# Reshaping a nanobody against orotate phosphoribosyltransferase

A lone tryptophan, in a loop near the end of the chain, marked the site on the target, a bacterial orotate phosphoribosyltransferase. All structures and binding effects described here were computed, not measured in a laboratory.

Target: MSQDQVLDIFRNSEALLEGHFRLTSGRHSNRYVQCAQVLQHPPYTERLSRHLAALLRKGVGLPDVVIGPAMGGILVAYEVGRALGVRAIFTEREKGLMTLRRNFVVRPGETVVVCEDVVTTGGSVREVIDVATAAGGRVAAVAALVDRSNGQVDFGVPFFAALSMEVLSWPPEECPLCKEGTPAIKPGSRT

Starting nanobody: QVQLQESGGGLVQAGGSLRLSCAVSGITFSKATLYWYRQAPGKQRELVAIILTKGGASYADSAKGRFTISRDNTKNTVYLQMDNLKPEDTAVYYCNADINLRQYWGQGTQVTVSS

Computed backbone of the complex, before any changes:
Amino acid sequence: MSQDQVLDIFRNSEALLEGHFRLTSGRHSNRYVQCAQVLQHPPYTERLSRHLAALLRKGVGLPDVVIGPAMGGILVAYEVGRALGVRAIFTEREKGLMTLRRNFVVRPGETVVVCEDVVTTGGSVREVIDVATAAGGRVAAVAALVDRSNGQVDFGVPFFAALSMEVLSWPPEECPLCKEGTPAIKPGSRT
Amino acid sequence: QVQLQESGGGLVQAGGSLRLSCAVSGITFSKATLYWYRQAPGKQRELVAIILTKGGASYADSAKGRFTISRDNTKNTVYLQMDNLKPEDTAVYYCNADINLRQYWGQGTQVTVSS
């Protein structure tokens, strides 16, 4: 898939918005990304995940298992696993701790790919890498629908994204959109 | 076809100044948000400055007070004036134009600041 085709999926699903947004952190941003808006459309999720699977095969070969954190990583891991023909599992937080439940296992020596819907700081992905490594797995790559880390993430393994984009934020006093007089809104706000 | 061409890089002594330019063609320049990024060897690419369509500008903490971004819509050119340069500013500098949620990158220009 071309980057224009990927971007059109995000636009057509309204998962990618441009404007002046107030984030929950209190910072302002010029863009908002909600991958759930893509994920609600199985055909879009399938196409993007097939694209990721092709990147993974070319870049690192076929893993034994794909793993993603709940919630957003479940669907991506499932569809990437389906495209690769390998099993797909997920982690869950148990009292804040990223864990494998439901008798899911990573066996010693298995090659693992970690899947996520959106990478911002990479914190959840790092926790999943730690879980898989502690089980004796070898993490070969990370794959995500969206990389919005602004290049600030290094997982120590190749990182493949369907869409990479800059999502900028500022404290309100430094926001150039405020300086232009555009009011900040919360994403998804109706009132 | 969209093209971004950086120029104005080079070798400069610490405390000196450089002005980077980025000529943009193939898009409606006045409707683009323009960015300068830099990438030092062994480091991740970092944002340096932004200028919005109406001239609102924002800077990374490392650039504040020393760097000034500007745009000339008649020449389709974005500039980065870099003053009081430090060895830590040594990097490849890239311009980026964002229009209609599509980003376009230049090939970069090397800036080297010697002590």

Residues were numbered sequentially along each chain, not by an antibody scheme. The nanobody's CDR2 loop lay against that tryptophan, Trp170, and a target helix spanning Pro176 to Glu180. Its CDR3 loop reached the target's strands and first helix. Each mutant was made from the running best and compared with it.

## 1. Leucine in place of Gly56

In CDR2, Gly56 made a backbone hydrogen bond to the target's Glu180. The leucine mutant was a poorer predicted binder and was dropped. It could not be placed reliably, perhaps because the loop needed glycine's small size or flexibility.

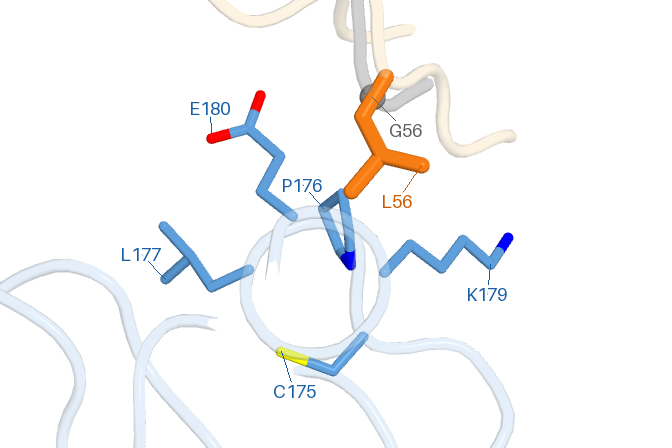
Leucine (orange) in place of Gly56 (gray), overlaid on the earlier pose near target Pro176, Lys179 and Glu180 (blue). Throughout, dashed lines are the polar contacts of just the one model drawn; the description keeps to bonds found in a majority of the models.

## 2. Glutamate in place of Ala57

Next along CDR2, Ala57 only grazed the target's Pro176 and Lys179. Glutamate gave a better predicted binder, which became the running best. It formed a backbone hydrogen bond to Lys179 but no salt bridge, so the benefit may have come from how the loop settled.

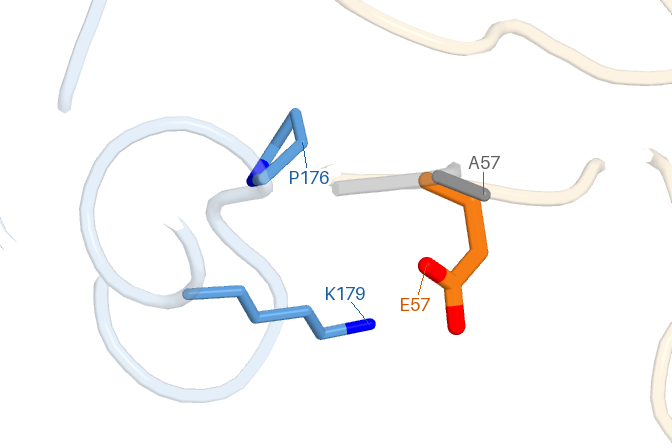
Glutamate in place of Ala57, with target Pro176 and Lys179.

## 3. Glutamate in place of Leu101

Leu101, in CDR3, rested against the target's Leu7, Leu16, Glu18 and Arg31. With glutamate, the nanobody was a far poorer predicted binder, so leucine stayed. No dependable pose emerged; a negative charge was probably unwelcome beside those leucines and Glu18.

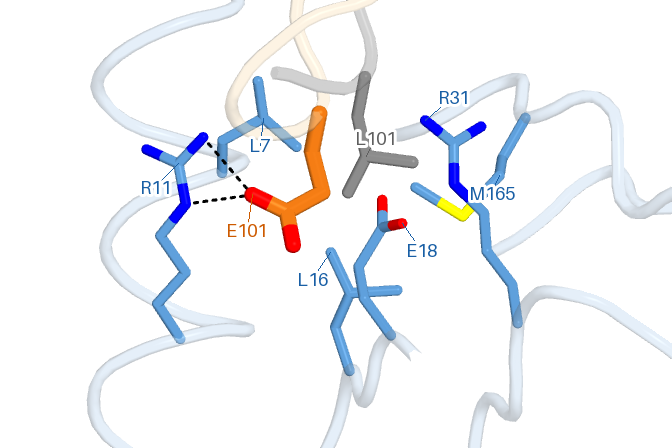
Glutamate in place of Leu101, with target Leu7, Leu16, Glu18 and Arg31.

## 4. Methionine in place of Lys54, asparagine in place of Arg102

CDR2's Lys54 leaned on target Glu180 and made a backbone hydrogen bond to it. CDR3's Arg102 touched target Gln3 and Leu7 and formed a salt bridge with Asp4. The double mutant was a much poorer predicted binder and was discarded. Its placement was uncertain. Losing the salt bridge may have mattered, but neither mutation was tested alone.

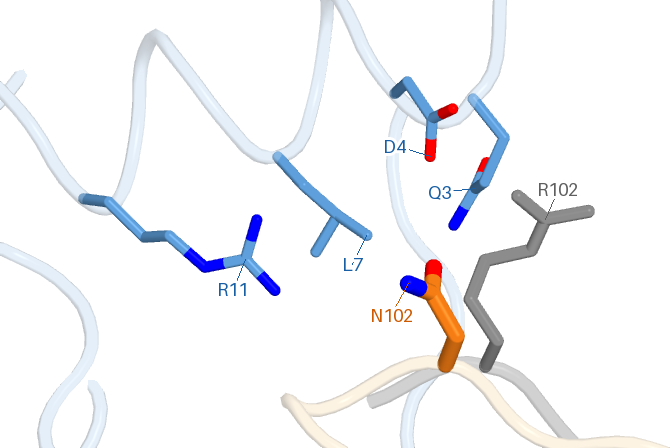
Asparagine in place of Arg102, with target Gln3, Asp4 and Leu7.

## 5. Glycine in place of Ser58

Ser58, in CDR2, sat against the target's Trp170 and Pro176 and hydrogen-bonded to the tryptophan. Glycine made a poorer predicted binder and was not kept. Only a faint contact with Pro176 remained, suggesting that reaching Trp170 required a side chain.

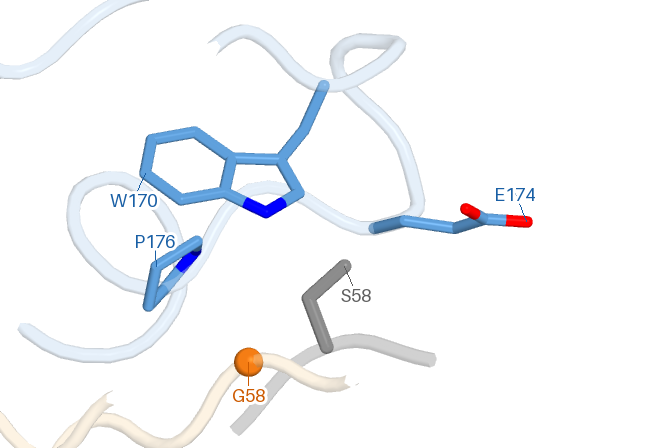
Glycine in place of Ser58, with target Trp170 and Pro176.

## 6. Phenylalanine in place of Leu101

Leu101 still touched target Leu7, Leu16, Glu18 and Arg31. The phenylalanine mutant was a better predicted binder and took over as the running best. The ring traded Leu7 for target Met165, and its broad face probably covered the strands more fully. Elsewhere, binder Glu57 lost its hydrogen bond to target Lys179.

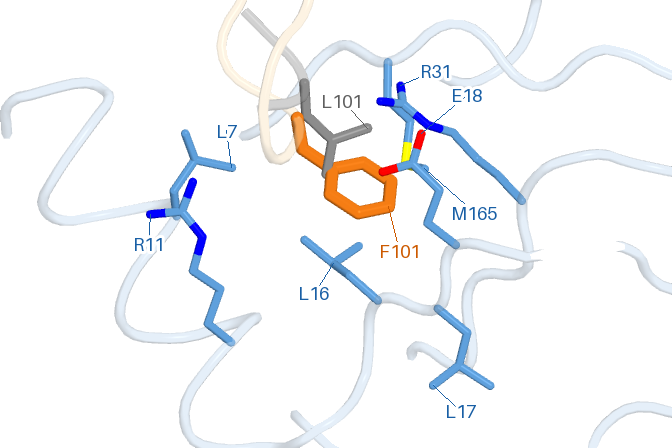
Phenylalanine in place of Leu101, with target Leu16, Glu18, Arg31 and Met165.

## 7. Proline in place of Ser58

Ser58 had kept its hydrogen bond to target Trp170 and its packing against Trp170 and Pro176. Proline produced a far poorer predicted binder and was rejected. No trustworthy pose was found. Proline restricts the backbone and lacks an amide hydrogen, so it may have distorted CDR2.

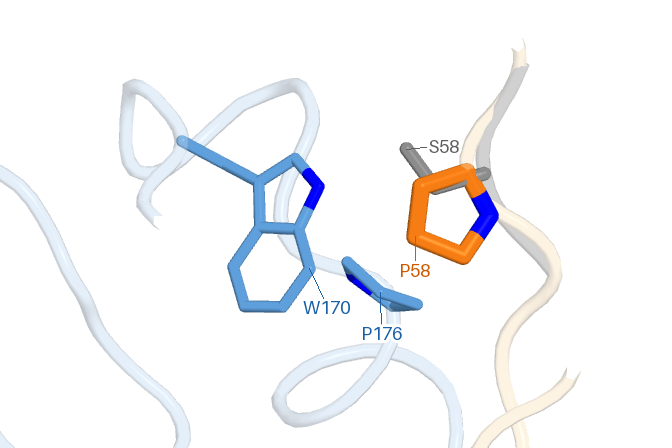
Proline in place of Ser58, overlaid on the earlier pose near target Trp170 and Pro176.

## 8. Alanine in place of Ser58

This mutation removed only the hydroxyl from the serine facing target Trp170 and Pro176. The result was a better predicted binder and the new running best. Alanine kept both packing contacts without the hydrogen bond, suggesting that a snug nonpolar fit mattered more. Binder Ile50 shifted from target Leu168 to Trp170, and binder Glu57 regained its bond to Lys179, although binder Asp61 came near the like-charged target Glu174.

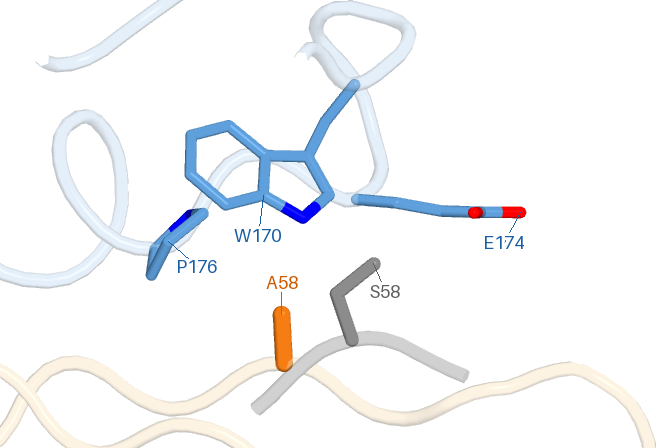
Alanine in place of Ser58, with target Trp170, Glu174 and Pro176.

## 9. Leucine in place of Ile99, lysine in place of Gln103

Neither original CDR3 residue touched the target consistently. Together the mutations gave a better predicted binder, and both were carried forward. Leu99 made no lasting contact, and Lys103 merely brushed target Glu166. Charge attraction may have helped, but the contacts did not explain the gain, and neither mutation could be credited alone.

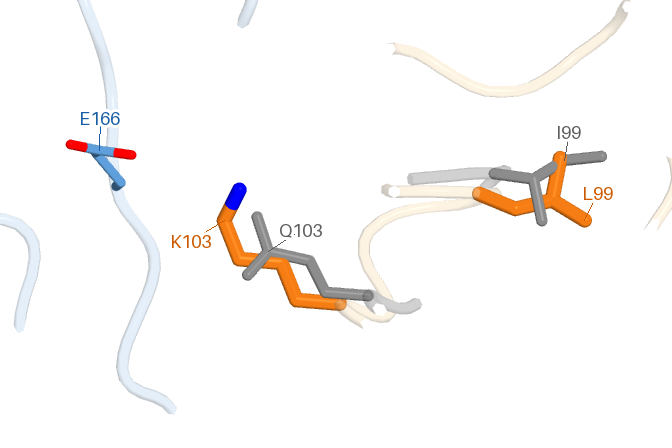
Leucine and lysine in place of Ile99 and Gln103, with target Glu166.

## 10. Tyrosine in place of Glu57

Glu57 held target Lys179 through a backbone hydrogen bond. The tyrosine mutant was a comparable predicted binder, so glutamate remained. Tyrosine preserved the bond and added packing against Lys179, which suggested that a negative charge was not essential here.

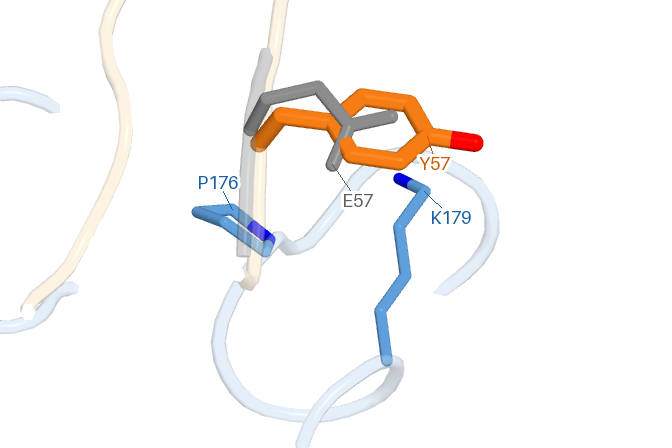
Tyrosine in place of Glu57, with target Pro176 and Lys179.

## 11. Arginine in place of Gly56

Gly56, like its neighbours Lys54 and Gly55, made a backbone hydrogen bond to target Glu180. Arginine yielded a far poorer predicted binder, and glycine stayed. The new side chain touched target Pro176, Lys179 and Glu180, but those backbone bonds vanished, as did binder Leu52's contact with Glu180. As with leucine, bulk probably disturbed the loop's shape.

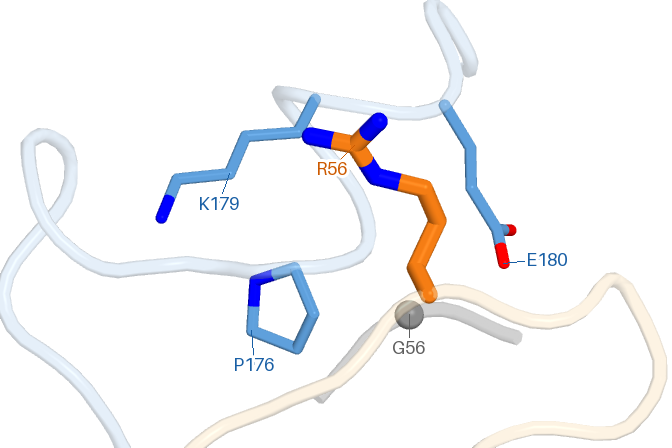
Arginine in place of Gly56, with target Pro176, Lys179 and Glu180.

## 12. Leucine in place of Phe101

Phe101 now covered target Leu16, Leu17, Glu18, Arg31 and Met165. Reverting to leucine gave a poorer predicted binder, so the ring was retained. Leucine missed Leu17 and Met165, a loss that apparently outweighed a new salt bridge between binder Lys103 and target Glu166.

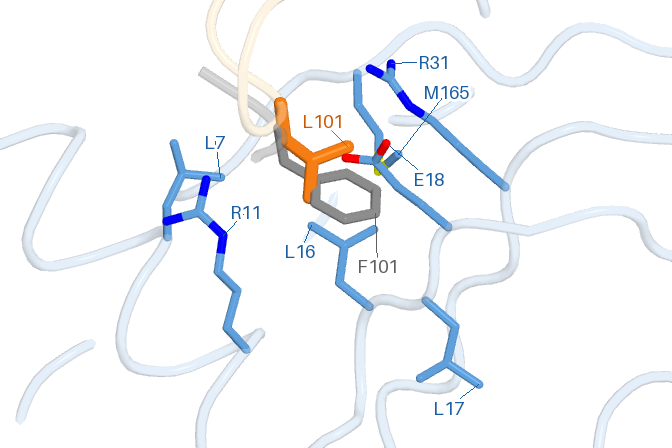
Leucine in place of Phe101, with target Leu16, Leu17, Arg31 and Met165.

## 13. Tyrosine in place of Ala58

Ala58 nestled against target Trp170 and Pro176. The tyrosine mutant, a much poorer predicted binder, was set aside. Its ring also reached target Glu174, but binder Leu47 and Ile50 lost contact with target Leu168 and Trp170, respectively. The large side chain probably wedged the surfaces apart.

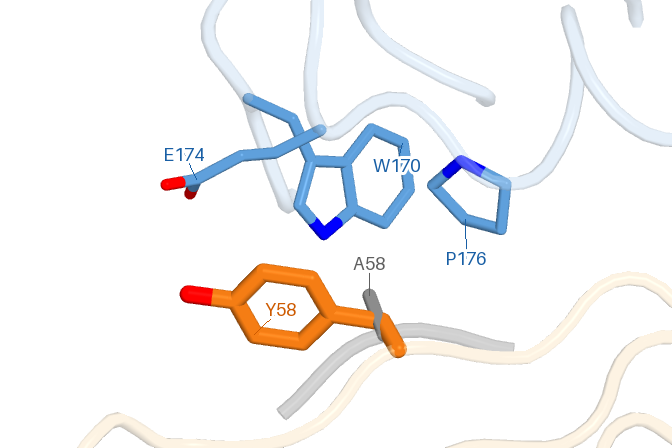
Tyrosine in place of Ala58, with target Trp170, Glu174 and Pro176.

## 14. Glycine in place of Phe101

This mutation removed the ring spanning the target's strands and Met165. A far poorer predicted binder resulted, leaving the running best unchanged. Glycine only skimmed target Leu7, Arg11, Glu18 and Arg31. Binder Lys103 again formed a salt bridge with target Glu166, seemingly too little to replace the lost packing.

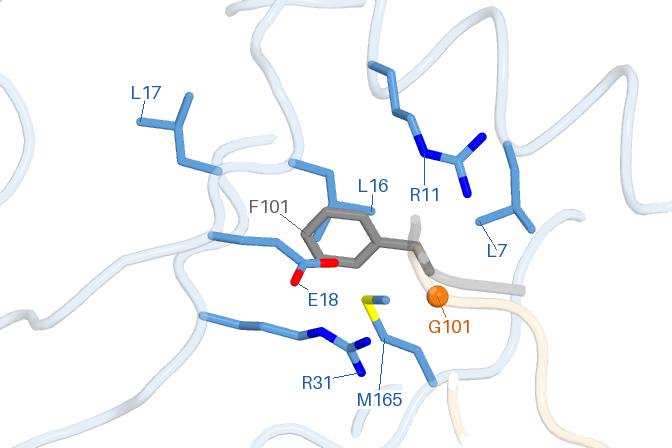
Glycine in place of Phe101, with target Leu7, Arg11, Glu18 and Arg31.

## 15. Valine in place of Leu52, tryptophan in place of Phe101

CDR2's Leu52 lay on target Pro176, Leu177 and Glu180, while Phe101 covered the strands and Met165. This mutant was a poorer predicted binder and was dropped. Tryptophan kept phenylalanine's contacts and added target Val33, whereas valine reached only Pro176. Binder Gly55 lost its bond to Glu180, and binder Arg102 its contact with target Leu7. Valine may have been too short or tryptophan too large; the effects could not be separated.

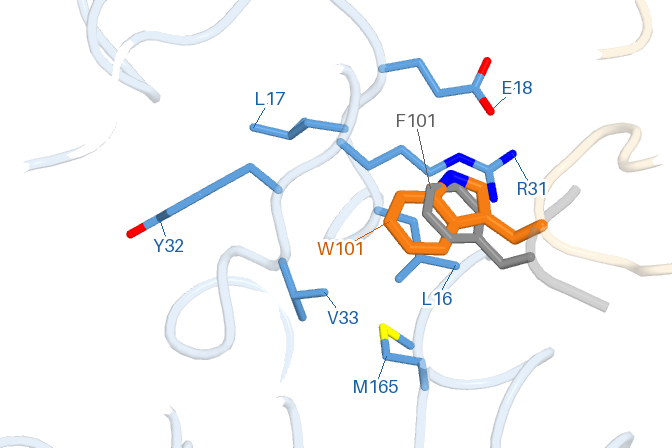
Tryptophan in place of Phe101, with target Leu16, Arg31, Val33 and Met165.

## 16. Glutamate in place of Leu52

Leu52 offered a nonpolar surface to target Pro176, Leu177 and Glu180. With glutamate, the nanobody was a poorer predicted binder, so leucine stayed. Glutamate still touched Pro176 and Leu177 and hydrogen-bonded to target Asn30, but no longer met Glu180. Although binder Asp61 moved clear of target Glu174, placing a charge on this partly oily, partly acidic helix probably cost more.

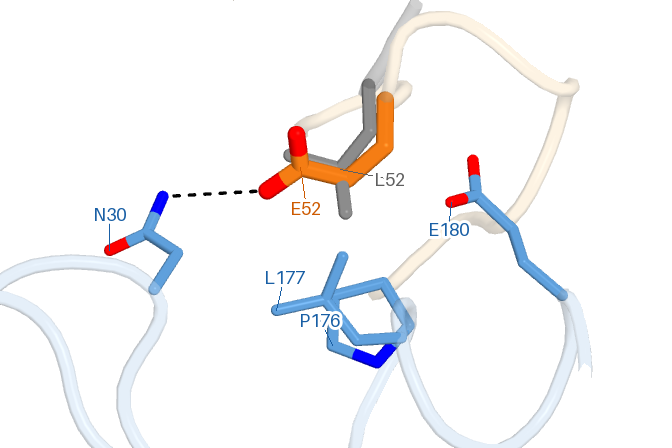
Glutamate in place of Leu52, with target Asn30, Pro176, Leu177 and Glu180.

## What this target wants from a binder

The overall best was mutant 9, carrying Glu57, Ala58, Leu99, Phe101 and Lys103. It was a far better predicted binder than the starting nanobody, though its interface was modelled with only moderate confidence.

Final sequence: QVQLQESGGGLVQAGGSLRLSCAVSGITFSKATLYWYRQAPGKQRELVAIILTKGGEAYADSAKGRFTISRDNTKNTVYLQMDNLKPEDTAVYYCNADLNFRKYWGQGTQVTVSS

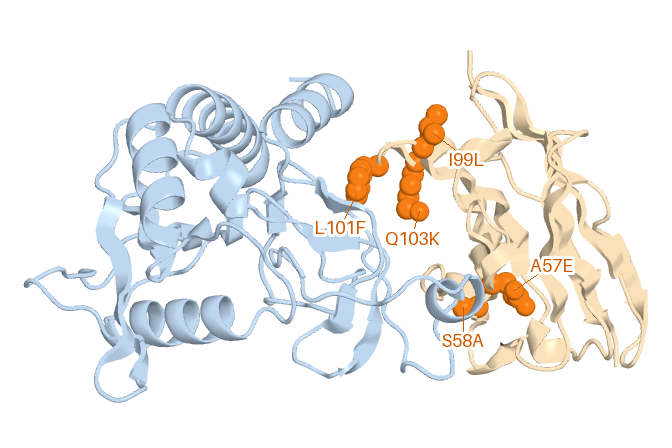
The final complex, with the target pale blue, the binder pale orange and the mutated side chains as orange spheres.

In CDR3, the predictions favored phenylalanine at position 101, spread over the target's Leu16, Leu17, Glu18, Arg31 and Met165. Nearby, binder Asp98 and Arg102 formed salt bridges with target Arg31 and Asp4, though neither was tested alone.

In CDR2, they favored nonpolar leucine at 52 against the target helix, glycine at 56 within a run of backbone hydrogen bonds to Glu180, and little alanine at 58 against Trp170 and Pro176. Position 57 accepted glutamate or tyrosine, each with a backbone bond to target Lys179.

The predictions disfavored bulk at 56, glycine, proline or tyrosine at 58, glutamate at 52 or 101, and a smaller side chain at 101. Extra contacts from one large residue did not pay when its neighbours lost theirs.